The target is segregation and condensation protein B: MFRANMKENLKNIIEGLLFVSERPISIKELAGVSNSLSIDVQKVLLELINEFQDRGLRIIRKGDYFHIVTASEIAKYIAIFLNQELKKELGQAALETLSIITYKQPVTRMEVEKIRGVNSDAILRTLQIKGLISEVGRKETPGKPILYGTTFEFLQYLGIESPDDLPKLSKDEEIKTDQTFKF

The starting design is a 68-residue minibinder: MTEKERRQALRFVNRFLIKQFAGNFSDEEIAKAVDNVDDETLDEWSKYMSKVLDMQMEYYKLKKELNQ

Structure prediction before any mutation:
């Protein structure tokens, strides 16, 4: 592989680093990661700012820090789009999934899917967006999949301090009236 | 988790959700009502409680933003 193209690819590298970052990045950090001189990184950043000035994404500068953001001119459309995601209604499946997680937490997506018998990617994402479940850790198995649990806000709305305050599940139909009358 | 366990979990979560709106009823009355409904009624309640929960989470978020 011919390494002389690193100089010609620096702009693409910097653009990519800005895109994946959730926070503003300094010239120094960009130079370190890209193995480049700070002066070259600064030149590339100025070129990128100019190239992005008429797009839906912008590169903004604050001191020595740079960040990709959405253009202010399309903020209305971004707000509409995000509100549509937040306004997706919870249905019967959401409450069923939520009840499973409440009793089986901490639980992985695959464990939820095994119990439900259907793909649960979308419903888990919706429950997270609604603030009803959260990531509470990672399981110590290959892949270290995310573990889910109910949020404090959901438990507070249920009027309980812990999932353990809920009645115990029974495997047979001998659920007695006295168990039923206790919360 | 068996199917029976899943339905029981759903009933218990419904009990506590319904309690938030049935303030004049005792815990015993609510449990009796929830335990005695058929599966179709439980599914209908779950649909309604899901919507109520959704609205409450939106209200809670708004209240937090208004610093109240």

All structures and binding effects here come from a model, with nothing measured at the bench.

The binder lies against the target mainly through its first and third helices. On helix 1, binder Ala9, Phe12, Phe16 and Leu17 meet a largely nonpolar surface that includes target Leu95, Tyr103, Leu158 and Pro167. Helix 3 runs past target Leu90 to Gln92 and reaches Lys130, Leu132 and Tyr157, while helix 2 touches the target's tail at Phe181 and Phe183. Every mutation is in the binder. Each candidate is built on and compared with the reference, the best design up to that point.

Q: What happens with A9T, L17V and D35L?

A: Predicted affinity is much lower, and the model cannot place the binder reliably. In the reference, binder Ala9 sits against target Ser99 and Tyr103, binder Leu17 meets target Leu95, Tyr157 and Leu158, and binder Asp35 has no lasting contact. Threonine may crowd the first site and valine may fall short in the second, but their effects cannot be separated.

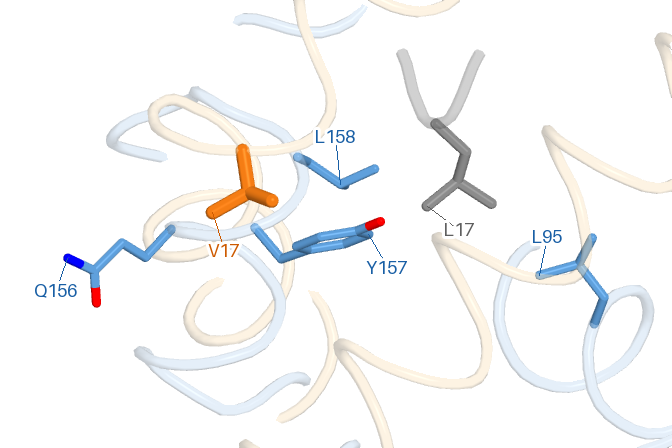
L17V overlaid on the reference pose near target Leu95, Tyr157 and Leu158, with the old side chain gray, the new one orange and target residues blue. The close-ups each come from a single predicted structure, whose polar contacts are dashed; the text counts only contacts that most of the models share.

Q: How does F12P fare?

A: This candidate is far less likely to bind, by the model, and has no dependable pose. Binder Phe12 rests on target Tyr103, Pro167 and Leu169. Proline removes that ring and lacks a backbone NH, so it probably also distorts helix 1.

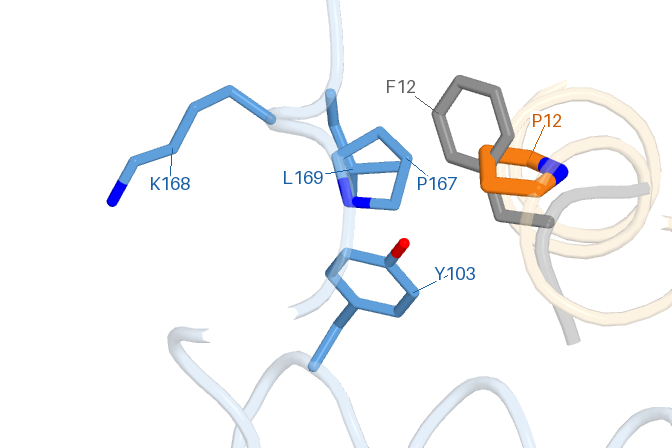
F12P overlaid on the reference pose beside target Tyr103, Pro167 and Leu169.

Q: What about F12I with Q56L?

A: Predicted affinity is higher, and this becomes the reference. Binder Ile12 keeps target Tyr103 and Pro167 but lets go of Leu169, so an aromatic ring appears unnecessary here. On helix 3, binder Leu56 meets target Tyr157 as glutamine did, with a more nonpolar surface. Binder Met57 also reaches Tyr157, while the salt bridge from binder Arg7 to target Glu96 disappears. Either mutation could account for the gain.

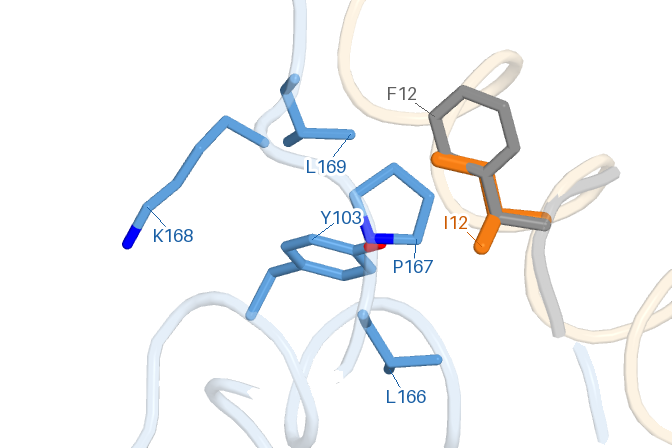
F12I with target Tyr103, Pro167 and Leu169.

Q: What does E5F do?

A: It makes predicted affinity much lower, leaving no trustworthy pose. Binder Glu5, early in helix 1, lies against target Leu169. That contact alone does not explain why phenylalanine does so poorly.

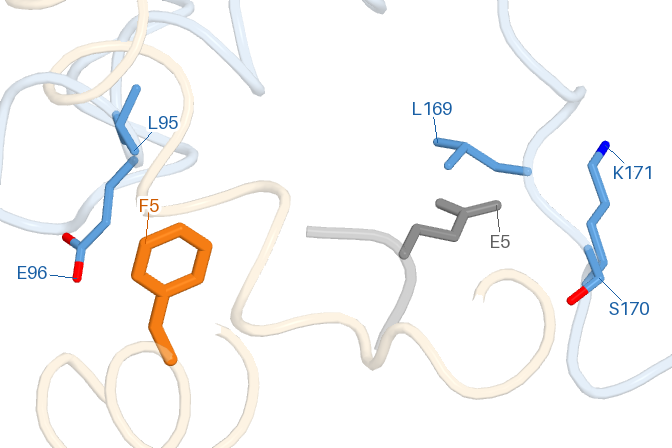
E5F overlaid on the reference pose near target Leu169, Ser170 and Lys171.

Q: What follows from S50H?

A: By the model, the binder is much less likely to bind. Binder Ser50 on helix 3 nestles against target Leu90 and Gly91, hydrogen bonding to the Gly91 backbone. Histidine keeps only the Gly91 packing, the binder shifts, and its Asp54 loses hold of target Leu90. The ring is probably too large for a spot so near the target's backbone.

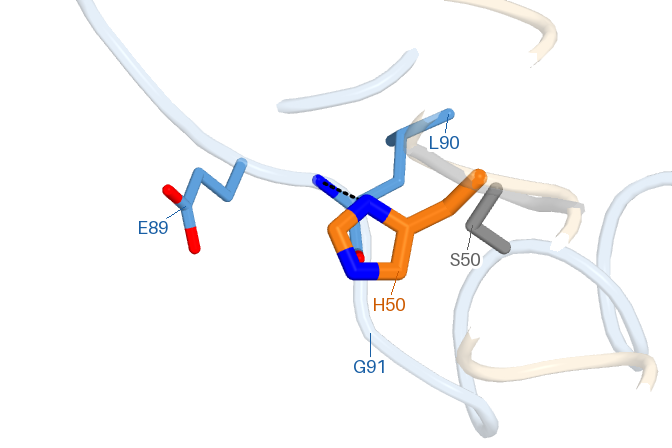
S50H by target Glu89, Leu90 and Gly91, with the old binder overlaid on the new pose.

Q: And S50A?

A: Predicted affinity is higher, so Ala50 is carried forward. It retains the packing against target Leu90 and Gly91 without the hydrogen bond, and binder Val13 gains contact with target Leu95. Small size seems to matter more here than a hydroxyl.

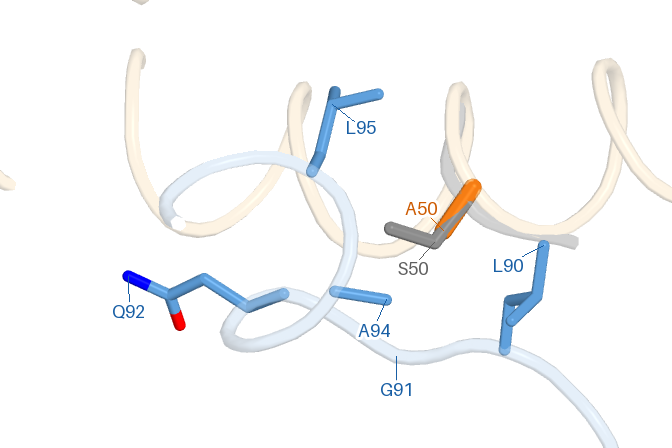
S50A with target Leu90, Gly91 and Leu95.

Q: How do K4D, R6N and A50F perform together?

A: The result is a much lower predicted affinity. Binder residue 4 loses its faint touch on target Glu173, while binder Asn6 keeps target Ile100 and adds a hydrogen bond to Glu96. Binder Phe50 reaches target Ala94, Leu127, Lys130 and Leu132, but the pose moves and binder Leu53 and Asp54 lose contacts with target Leu90. This echoes the histidine result, although the other mutations may contribute.

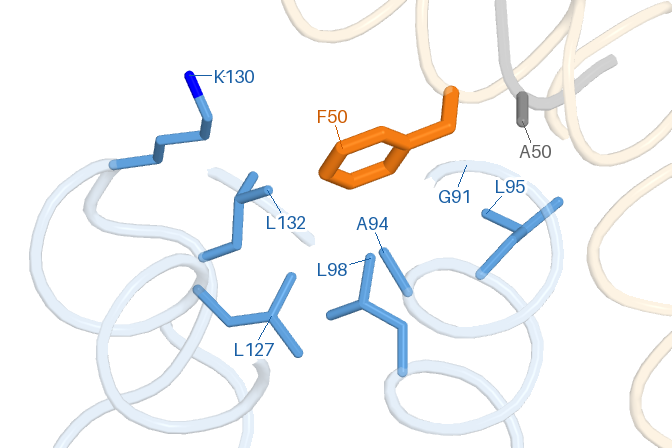
A50F among target Gly91, Ala94, Leu127, Lys130 and Leu132.

Q: What comes of S46T, Y48A and D54N?

A: The candidate is more likely to bind, by the model, and all three mutations enter the reference. Binder Ser46 only grazed target Gln92 and Leu95, whereas threonine settles against both, plausibly through its extra methyl. Binder Asn54 gives up the salt bridge to target Lys130, keeps the hydrogen bond to the Leu90 backbone and adds contact with Glu89, where a neutral amide may be more comfortable than an acid. Binder residue 48 has no steady contact in either form. No single mutation can claim the gain.

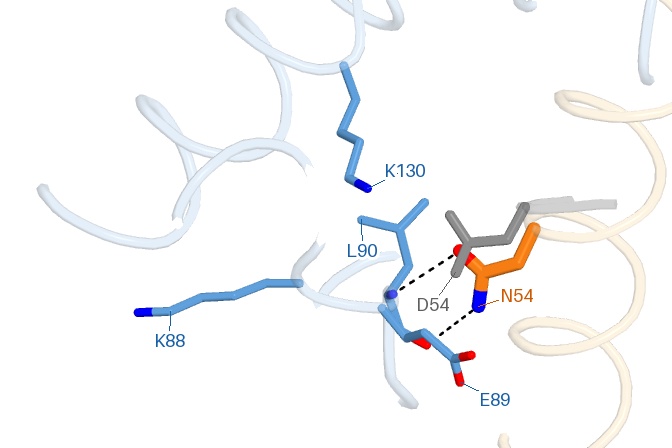
D54N with target Glu89, Leu90 and Lys130.

Q: What is the effect of A31E, M49L and N54F?

A: Predicted affinity is far lower. Binder residue 31 stays clear of the target, and residue 49 still only brushes target Leu95. Binder Phe54 abandons target Glu89 and Leu90 for Ala94, Lys130 and Leu132. The pose shifts, and binder Leu53 and Met57 also leave Leu90. Losing the backbone hydrogen bond that both aspartate and asparagine offered is a plausible cause, though it is not tested alone.

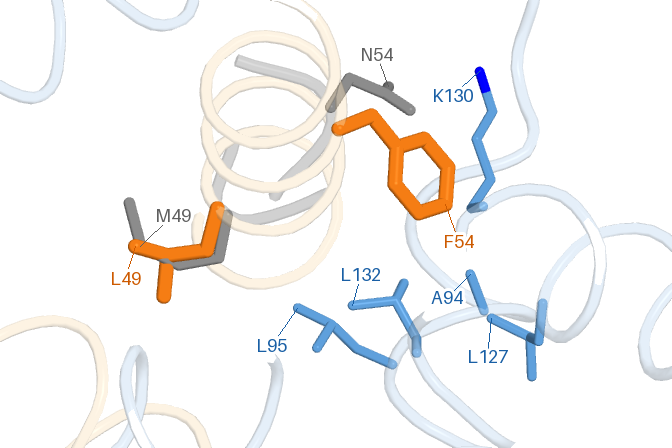
N54F and M49L near target Ala94, Leu95, Lys130 and Leu132, with the old binder overlaid on the new pose.

Q: What about N36R, A50F and Y60F?

A: The model rates this candidate much less likely to bind and finds no reliable placement. In the reference, binder Asn36 makes no lasting contact, binder Ala50 meets target Gly91 and Leu95, and binder Tyr60 meets target Gln156 and Tyr157. Bulk at position 50 is again a suspect, with the other changes clouding the verdict.

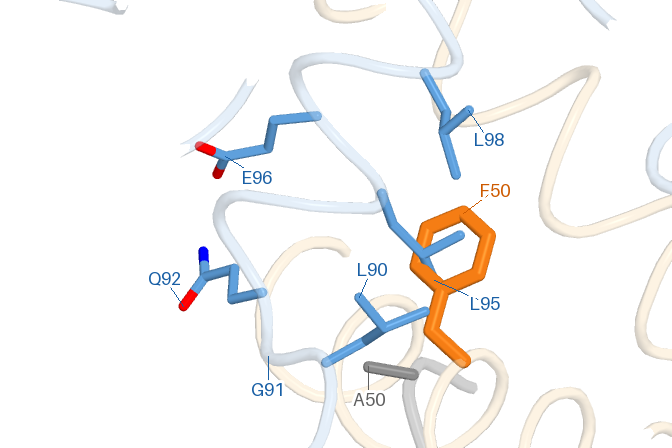
A50F overlaid on the reference pose near target Leu90, Gly91 and Leu95.

Q: How does Q8A with A9D turn out?

A: Predicted affinity is much lower, with no convincing pose. Binder Gln8 lies along target Leu169 and hydrogen bonds to Ser170, which an alanine side chain cannot do. Binder Asp9 would bring a charge into the close fit against target Ser99 and Tyr103. Either could be costly.

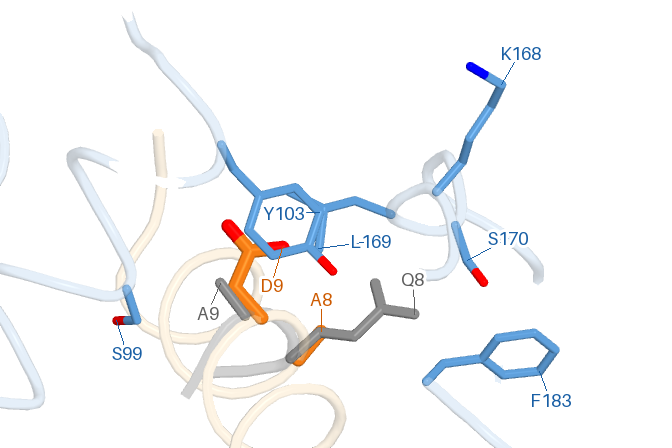
A9D and Q8A overlaid on the reference pose near target Ser99, Tyr103, Leu169 and Ser170.

Q: What do F16W, A31S and N36D bring?

A: They give a lower predicted affinity. Binder Phe16 fits among target Leu158, Ile160, Leu166 and Pro167, and tryptophan loses Ile160, although binder Ile12 gains Leu166. The helix 2 mutations have no steady contacts before or after. The larger ring may fit less well, but it is not isolated here.

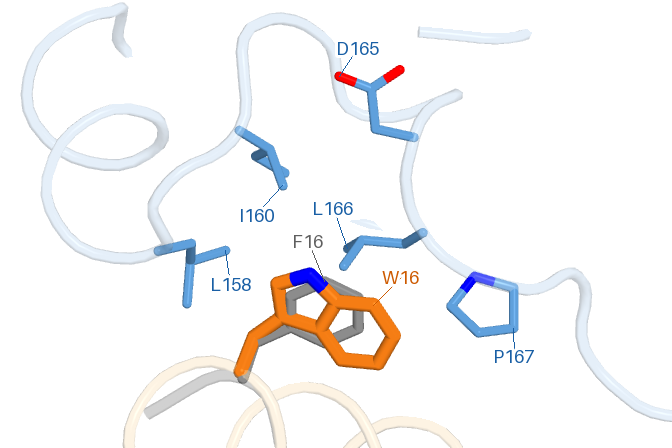
F16W with target Leu158, Ile160, Leu166 and Pro167.

Q: What happens with N24D?

A: Predicted affinity is about the same, and the reference stands. Binder residue 24 sits in a loop and makes no lasting target contact as either amide or acid.

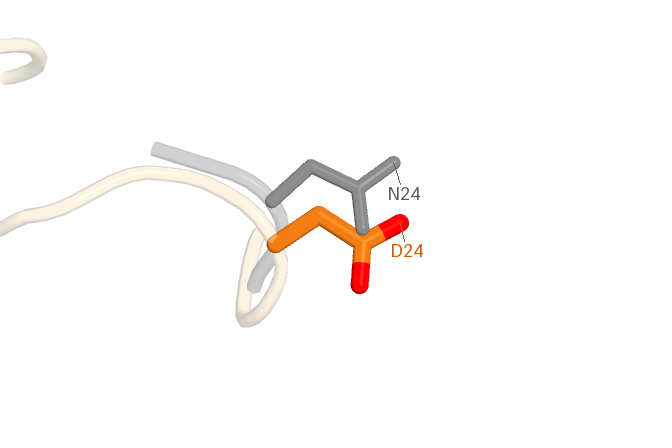
N24D, with no target residue near enough to draw.

Q: How do R15F, N36S and V37I fare?

A: This candidate is more likely to bind, by the model, and becomes the reference. Binder Arg15 scarcely reached target Pro167, while Phe15 lies against target Phe181 and Phe183. Binder Gln8 and Ile12 now engage Phe183 too. Binder residues 36 and 37 remain off the interface, so aromatic packing with the tail is the likeliest explanation, though unproven.

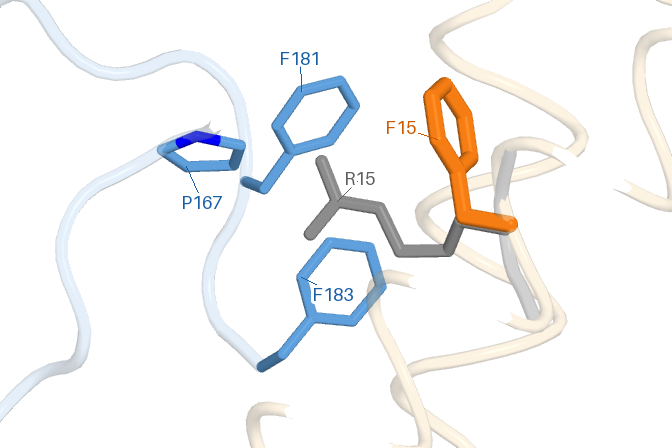
R15F with target Pro167, Phe181 and Phe183.

Q: What follows from L17Q, T46D and M57A?

A: Predicted affinity is much lower, and no reliable pose emerges. In the reference, binder Leu17 and Thr46 both touch target Leu95, and binder Met57 spans target Leu90, Lys130, Leu132 and Tyr157. Putting polar groups beside Leu95 and shortening residue 57 could each undermine nonpolar packing.

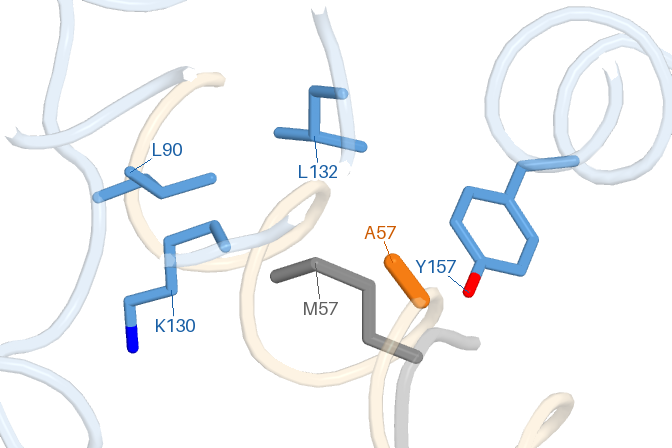
M57A overlaid on the reference pose near target Leu90, Lys130, Leu132 and Tyr157.

The best design carries F12I, R15F, N36S, V37I, S46T, Y48A, S50A, D54N and Q56L. Its modelled interface is confident, and its predicted affinity is much higher than at the start.

Its sequence is: MTEKERRQALRIVNFFLIKQFAGNFSDEEIAKAVDSIDDETLDEWTKAMAKVLNMLMEYYKLKKELNQ

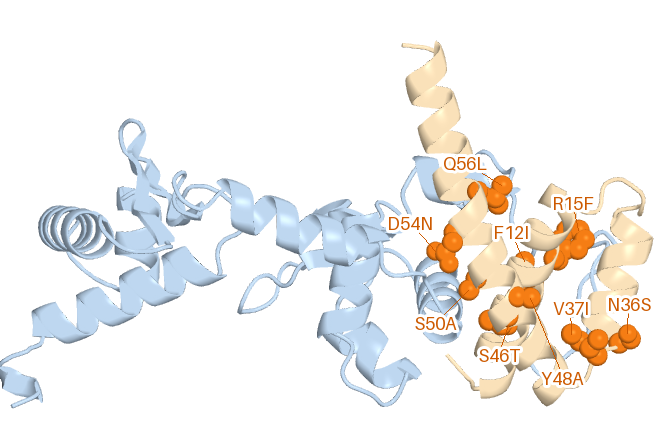
The final complex, with the target pale blue, the binder pale orange and side chains that differ from the start as orange spheres.

For this target, the predictions favor an unbroken helix 1 with a largely nonpolar face: small Ala9 against target Ser99 and Tyr103, Ile12 against Tyr103 and Pro167, Phe15 against Phe181 and Phe183, Phe16 by Leu158 and Ile160, and Leu17 by Leu95. Binder Gln8 adds hydrogen bonds to target Ser170.

On helix 3, they favor Thr46 by target Gln92 and Leu95, a tiny residue 50 against Gly91, Asn54 bonded to the Leu90 backbone, and nonpolar Leu56 and Met57 on Tyr157.

The clearest things to avoid in the binder are proline at 12, phenylalanine at 5 and bulk at 50. Evidence from combined mutations also cautions against large rings at 54, tryptophan at 16, larger residues at 9, and polar or shortened replacements at the nonpolar contacts.